A methionine flanked by two aspartates marks a loop on this target, a phosphopantetheine-binding protein from Alphaproteobacteria. The binder is a nanobody of 120 residues. Nothing here has been made or assayed, so all structures and binding effects are computed predictions.

Target sequence: MTTEIETKVISAIVELLDMDDASAVTSKTRIEDDLGIDSGLLLELFMMLEEQVPDLEIEPAELRPEQFATVESFAALIQSCTKEKVPA

Starting nanobody: QVQLQESGGGLVQPGGSLRLSCTASESSFHILRMGWYRQISGKERELVARINAALGIIDYSDSVKGRFTITRDNTKNTVYLQMNSLKRGDTAVYYCNAGFRFFFIKLNIWGQGTQVTVSS

Backbone model:
């Protein structure tokens, strides 16, 4: 589960930054410090993930930088904000 | 709407040096990468040097490693290519290239090209 969401996070980062391949990005990669993702790019990243992760509900304006300091912390945040619906 | 302005080309003798510069126009676009490609007459355009925004990765072609240095002035959206120990084989049109992102739009922009000629 975390591996699948982490994979989607890495894929979105690679697309966002137009990187040649994903192997340079790891779970410990720092989103702002290593990748240069500022608030404008972060908003785009959230929007990309909302399209790719079912039932994701995030309010970007309420997030704090420490909650997505690394790829793994960001993936954990995304997982925690993903609602699983029980079929009726 | 985003434009690249190149300068610094010219004629130089073998062993000489030139410095190319390329400035991106001011915009709200995020710069993903900036660098230089060249087209040697009769050949396809090839990478020379590129600075990537992510991870601070700098790519050089093998043919220029140790002789060319790319640097970036983040305050001016400008990259420089310092070309030392120039050889006749470096004669080409050099093109600045930059990748930009605005929202979900990606742009890949080329400069007009500047001629570098290495000849005695």
């Amino acid at each position: 589960m975390t591996t699948e969401i982490e994979t989607k996070v890495i894929s979105a980062i690679v697309e966002l930054l137009d990187m040649d391949d994903a192997s340079a990005v790891t779970s410990k990669t720092r989103i702002e410090d290593d990748l240069g993702i500022d608030s404008g790019l972060l908003l785009e990243l959230f929007m990309m993930l909302e399209e790719q992760v079912p039932d994701l509900e995030i309010e970007p304006a309420e997030l704090r930088p420490e909650q997505f300091a690394t790829v793994e912390s960001f993936a954990a945040l995304i997982q925690s904000c993903t609602k699983e619906k029980v079929p009726a | 709407q985003v434009q690249l302005q190149e300068s610094g080309g010219g004629l130089v003798q073998p062993g000489g040096s030139l410095r190319l510069s390329c400035t991106a126009s001011e915009s709200s676009f995020h710069i993903l990468r900036m660098g230089w490609y060249r087209q040697i007459s009769g050949k396809e355009r090839e990478l020379v040097a590129r600075i990537n925004a992510a991870l601070g990765i700098i790519d050089y072609s093998d043919s220029v490693k140790g002789r060319f240095t790319i640097t970036r002035d983040n305050t001016k959206n400008t990259v420089y290519l310092q070309m030392n120990s120039l050889k006749r084989g470096d004669t080409a049109v050099y093109y600045c290239n930059a990748g930009f992102r605005f929202f979900f739009i990606k742009l890949n922009i080329w400069g007009q090209g500047t001629q570098v000629t290495v000849s005695s």

Numbering is sequential along each chain, without an antibody scheme. Each round changes the nanobody and compares it with the parent, the best design so far.

## Round 1: Ser28 and Asn52

What do S28G in CDR1 and N52R in CDR2 do? The starting design has no reliable pose, so the old residues' contacts are unknown.

Prediction: Affinity increases, and this design becomes the parent. Arg52 forms a salt bridge with target Asp20 and a hydrogen bond to the Asp18 backbone, while Gly28 makes no lasting contact. A positive charge suits this acidic loop, though neither change is tried alone.

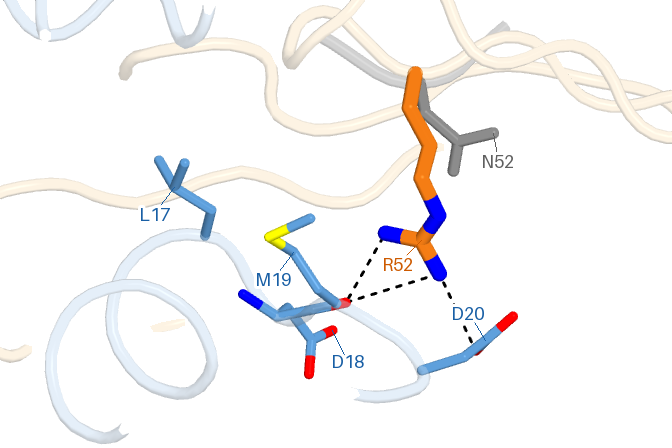
N52R near target Asp18 and Asp20, with the old side chain gray, the new one orange and target residues blue. Here and below, any dashes link polar atoms that lie close in one sampled model; the text goes by what most predictions agree on, which may be fewer bonds.

## Round 2: Phe103

How does F103H fare in CDR3? Phe103 rests against target Glu44 and hydrogen-bonds to it through its backbone.

Prediction: Affinity is essentially unchanged, and the parent stays. His103 only grazes Glu44, but the binder's Arg101 gains contact with target Leu41, and its Lys106 with Asp18, perhaps in compensation.

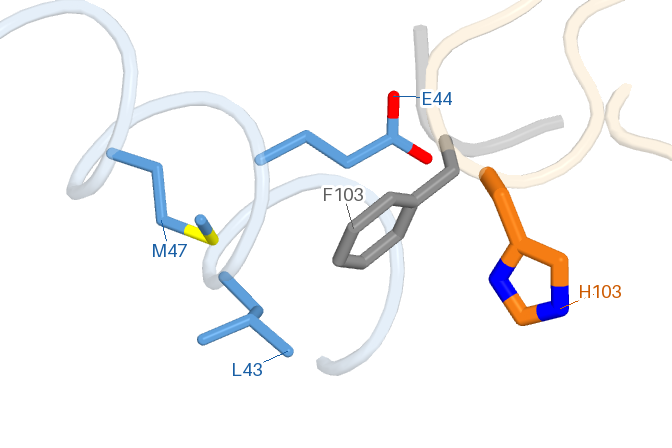
F103H near target Glu44 and Met47.

## Round 3: Arg101

What follows from R101M in CDR3? Arg101 lies against target Leu16 and forms a salt bridge with Glu44.

Prediction: Affinity decreases sharply, and no reliable pose remains. Methionine keeps a long nonpolar chain but has no charge, suggesting that the salt bridge matters.

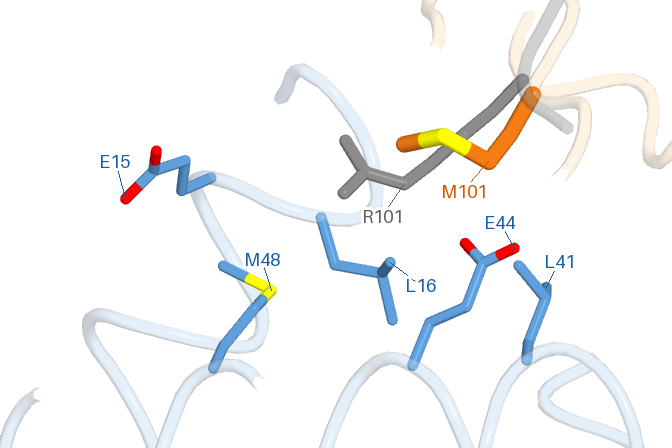
R101M near target Leu16 and Glu44.

## Round 4: Arg50 and Arg101

What about R50G in CDR2 with R101A? Arg50 pairs with target Asp20, and Arg101 meets Leu16 and Glu44.

Prediction: The pair is expected to reduce affinity, and the pose becomes uncertain. Neither small replacement can form a salt bridge, a likely cause, though their shares cannot be separated.

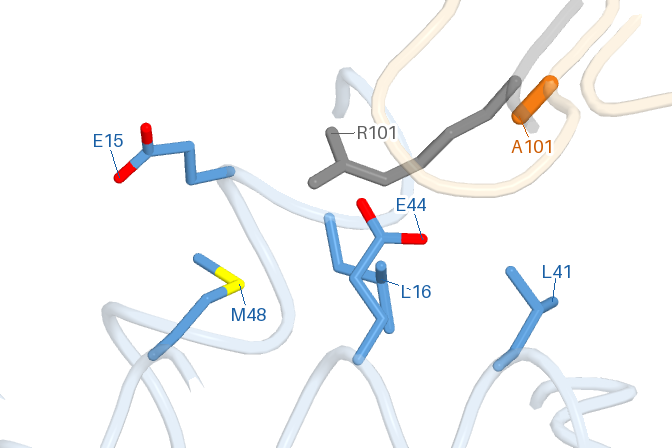
R101A near target Leu16 and Glu44.

## Round 5: Leu55 and Arg101

How do L55R in CDR2 and R101S combine? Leu55 nestles against target Ala24, Asp34 and Leu35, with a backbone-to-backbone hydrogen bond to Asp34. Arg101 still pairs with Glu44.

Prediction: The effect is strongly negative, with no dependable pose. Losing Arg101 may be enough to explain it, although arginine at 55 also brings charge to a partly nonpolar patch.

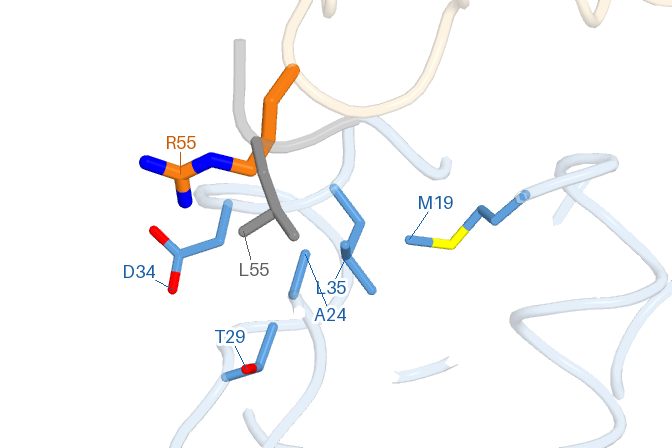
L55R near target Ala24, Asp34 and Leu35.

## Round 6: His30

What happens with H30Y in CDR1? His30 sits against target Leu41.

Prediction: Affinity decreases. The larger ring may fit poorly here, but there is no trustworthy pose to show it.

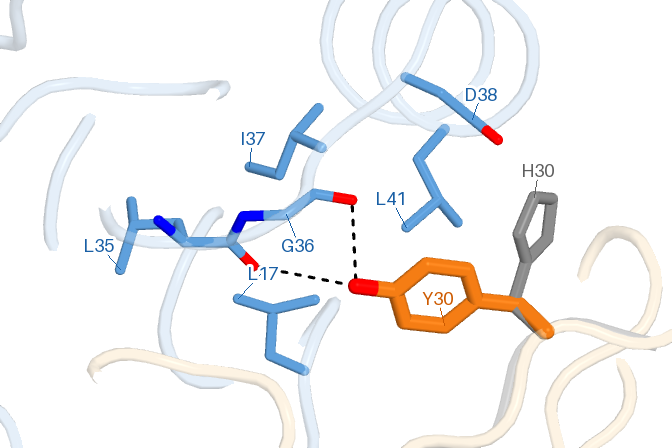
H30Y near target Asp38 and Leu41.

## Round 7: Leu32 and Leu55

What comes of L32P in CDR1 with L55M? Leu32 touches target Leu17, and Leu55 touches Ala24, Asp34 and Leu35.

Prediction: A large drop in affinity is expected, and the pose is no longer well defined. Proline may distort CDR1, or flexible methionine may fit less snugly than branched leucine.

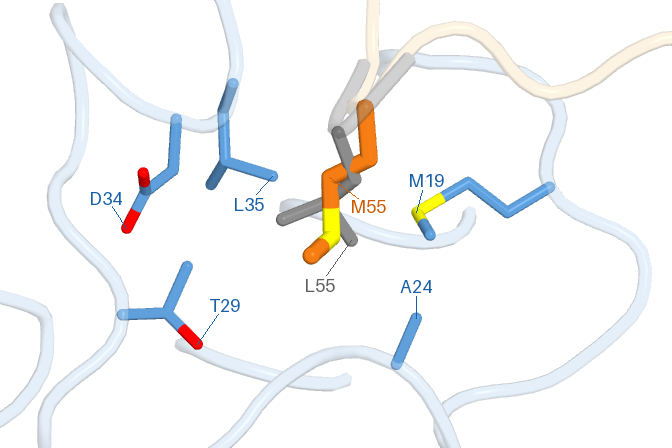
L55M near target Ala24, Asp34 and Leu35.

## Round 8: Lys106

How does K106N in CDR3 compare? Lys106 donates a hydrogen bond to the backbone of target Glu15.

Prediction: The change is expected to enhance affinity and is carried forward. Asn106 keeps the bond and also rests against Asp18. The binder's Arg101 gains target Leu41, while its Phe103 loses hold of Glu44. A short, neutral donor may make the backbone bond with less loss of flexibility.

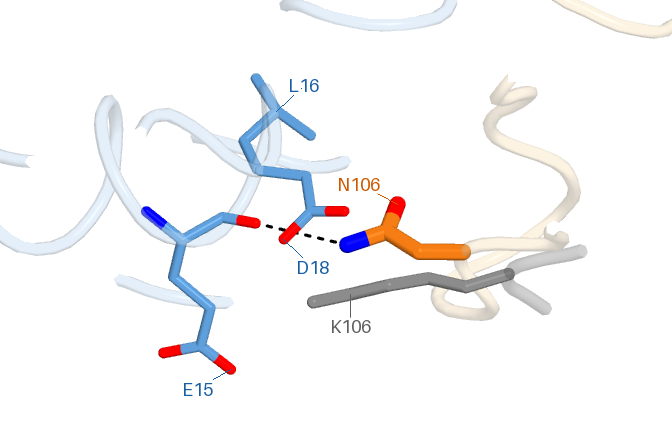
K106N near target Glu15 and Asp18.

## Round 9: Ala53

What does A53S do in CDR2? Ala53 just brushes target Asp34.

Prediction: The effect is negative. Ser53 has no lasting contact, and the binder loses the Arg50 salt bridge to target Asp20 and the Arg52 bond to the Asp18 backbone. Its Asp59 also moves away from Asp20, but relief from that like charge seems insufficient. The hydroxyl may act indirectly by shifting CDR2.

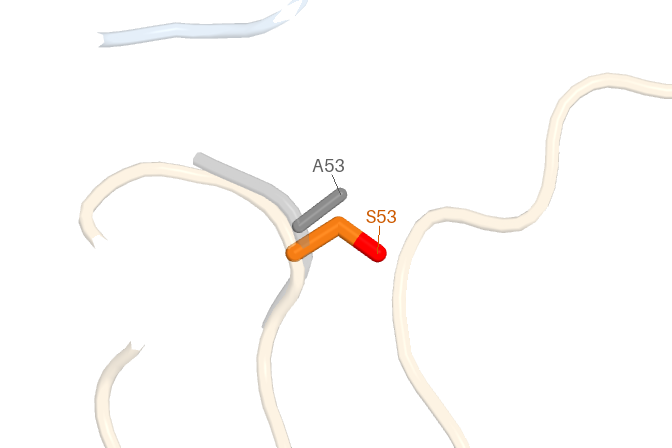
A53S, with no target residue close enough to draw.

## Round 10: Leu32 and Arg52

How do L32M and R52K fare together? Leu32 meets target Leu17, while Arg52 bonds to the Asp18 backbone, lies along Met19 and pairs with Asp20.

Prediction: Affinity falls steeply, leaving no reliable pose. Lysine keeps the charge but may not bridge these partners as arginine's broad tip does. Methionine at 32 could also be responsible.

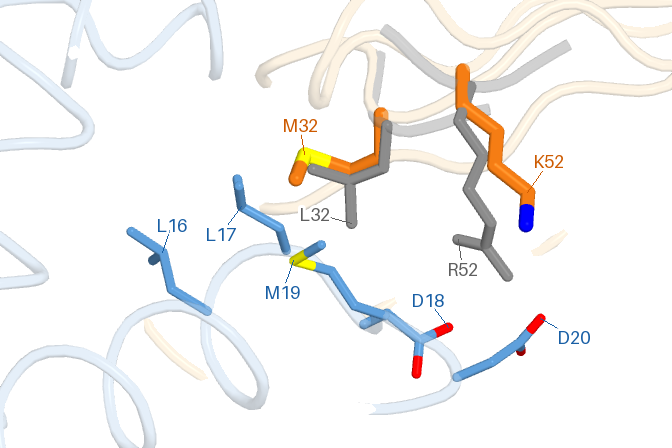
R52K and L32M near target Leu17, Asp18, Met19 and Asp20.

## Round 11: Ile57

What is the effect of I57P in CDR2? Ile57 makes only glancing contact with target Ala24.

Prediction: It is expected to reduce affinity greatly, and the pose becomes uncertain. So slight a contact hardly explains this. Proline lacks a backbone NH and may disrupt the strand supporting CDR2.

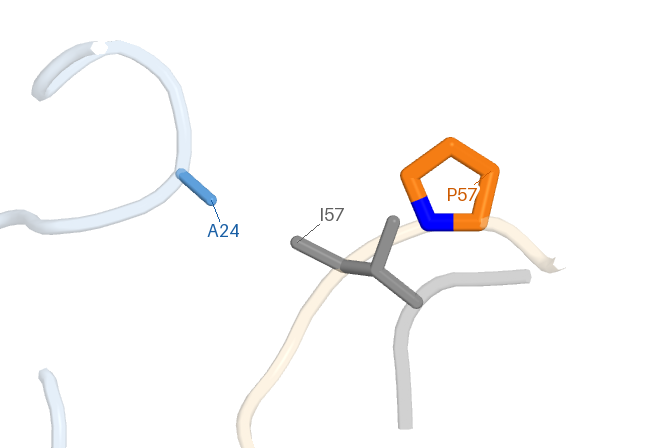
I57P near target Ala24.

## Round 12: His30

How does H30Y behave in the parent carrying Asn106? His30 still rests on target Leu41.

Prediction: Affinity decreases here too. Tyr30 touches Leu17, Gly36 and Leu41 and hydrogen-bonds to the Leu35 backbone. These added contacts do not explain the loss, and they caution against judging a design by contacts alone.

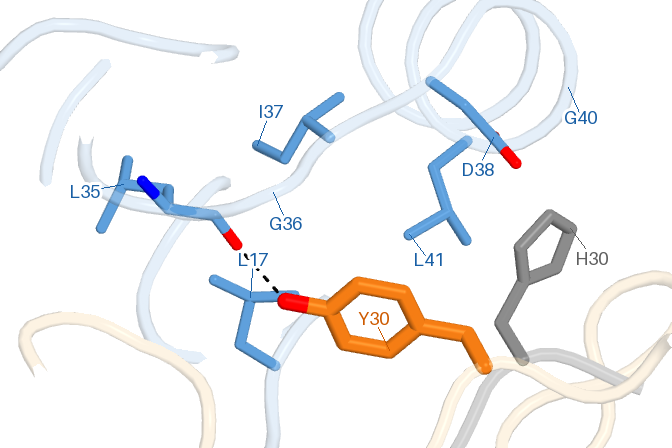
H30Y near target Leu17, Leu35, Gly36 and Leu41.

## Round 13: Phe102 and Phe104

What do F102R and F104M bring to CDR3? Phe102 has no lasting target contact. Phe104 lies against target Glu44 and Met47, with a backbone hydrogen bond to Glu44.

Prediction: The effect is positive, and both changes are kept. Met104 preserves those contacts, and Arg102 stays clear of the target. The binder's Phe103 now meets Glu44 and Met47, and its His30 meets Asp38. Methionine may let the loop settle, or arginine may complement the target's overall negative charge.

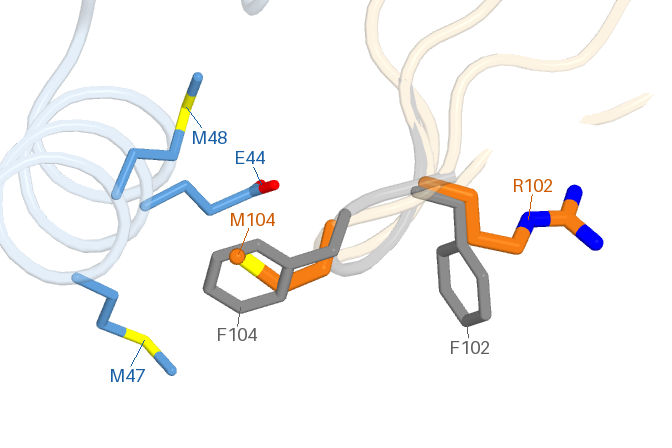
F104M and F102R, with target Glu44, Met47 and Met48.

## Round 14: His30 and Asn106

What results from H30R with N106R? His30 hydrogen-bonds to target Asp38 and touches it and Leu41. Asn106 bonds to the Glu15 backbone.

Prediction: Affinity decreases markedly, with no dependable pose. Either arginine may be too long for its place, consistent with histidine outperforming tyrosine at 30 and asparagine outperforming lysine at 106.

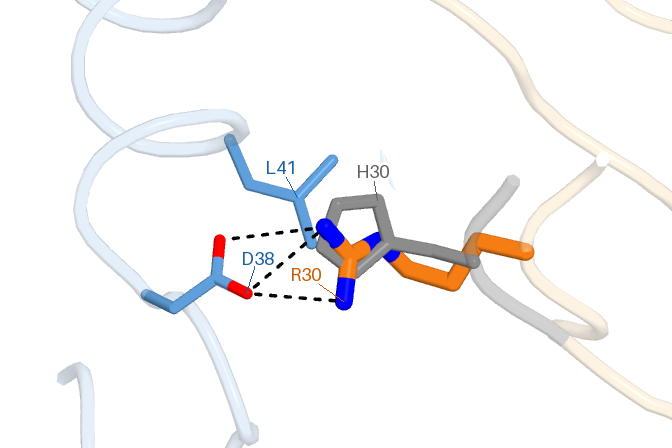
H30R near target Asp38 and Leu41.

## Round 15: Arg33 and Phe100

How do R33Y in CDR1 and F100L in CDR3 compare with the parent? Arg33 forms a salt bridge with target Asp18, and Phe100 makes no lasting contact.

Prediction: The pair is expected to enhance affinity and passes into the parent. Tyr33 rests against Asp18, while Leu100 stays off the target. The salt bridge thus appears dispensable, but the contacts do not reveal which change helps.

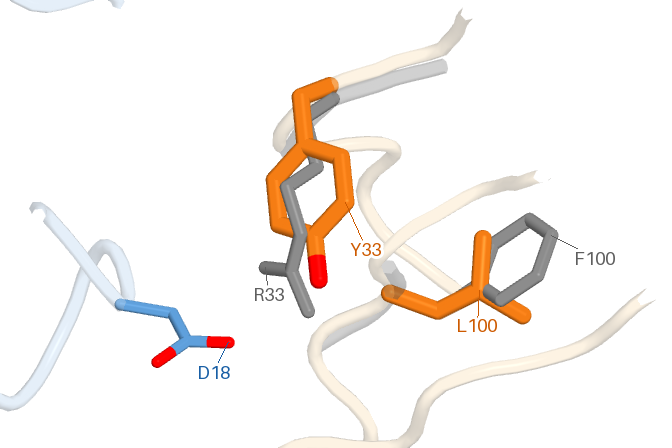
R33Y and F100L, with target Asp18.

## Round 16: Ala54 and Leu55

What follows from A54G with L55V in CDR2? Ala54 touches target Leu35. Leu55 touches Ala24 and Leu35 and bonds backbone to backbone with Asp34.

Prediction: The effect is negative. Val55 keeps the bond and leans on Asp34 instead of Ala24 and Leu35, while Gly54 only skims the target. The binder's Arg52 loses its salt bridge to Asp20, its Asp59 leaves that residue, and its His30 no longer rests on Asp38. The smaller residues probably underfill the nonpolar patch and let the binder shift.

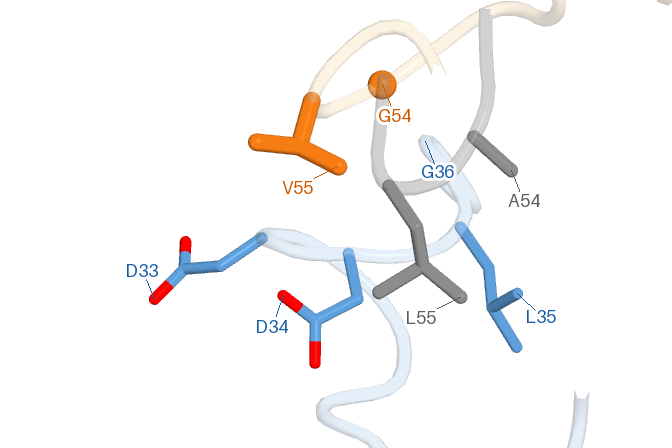
L55V and A54G near target Asp34 and Leu35, with the old binder laid onto the new pose.

## The resulting design

The best design comes from round 15 and carries S28G, R33Y, N52R, F100L, F102R, F104M and K106N. Its predicted affinity is far above that of the start, and its modelled interface is moderately confident.

Final nanobody: QVQLQESGGGLVQPGGSLRLSCTASESGFHILYMGWYRQISGKERELVARIRAALGIIDYSDSVKGRFTITRDNTKNTVYLQMNSLKRGDTAVYYCNAGLRRFMINLNIWGQGTQVTVSS

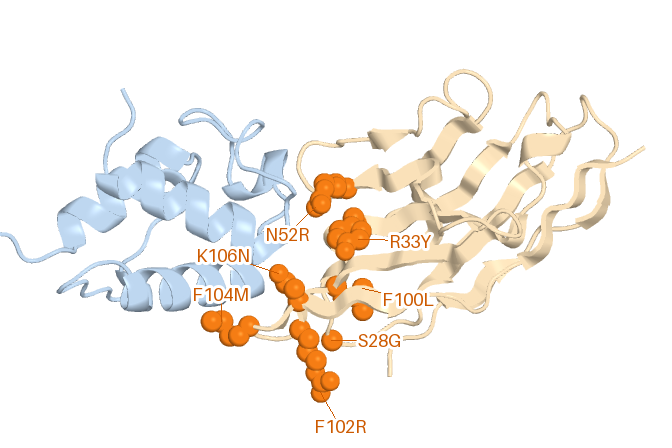
The final complex, with the target pale blue, the binder pale orange and side chains differing from the start as orange spheres.

## What the target wants

The predictions favor arginines at particular acidic sites: binder Arg50 and Arg52 at target Asp20, and Arg101 at Glu44. The evidence is clearest for Arg101, since every design replacing it loses predicted affinity.

They also favor nonpolar packing, with binder Leu32 on target Leu17, Ala54 and Leu55 on the Leu35 patch, and Phe103 and Met104 on Glu44 and Met47, although histidine is tolerated at 103. Compact hydrogen-bonding residues suit position 30, where histidine meets Asp38, and 106, where asparagine meets the Glu15 backbone. Tyrosine at 33 is accommodated against Asp18.

The predictions argue against tyrosine at 30, serine at 53 and proline at 57. On the evidence of paired changes, they also discourage shrinking 54 and 55, replacing Leu32, or using lysine at 52. Positive charge is not favored everywhere on this acidic target: arginines at 30 and 106 together greatly reduce predicted affinity.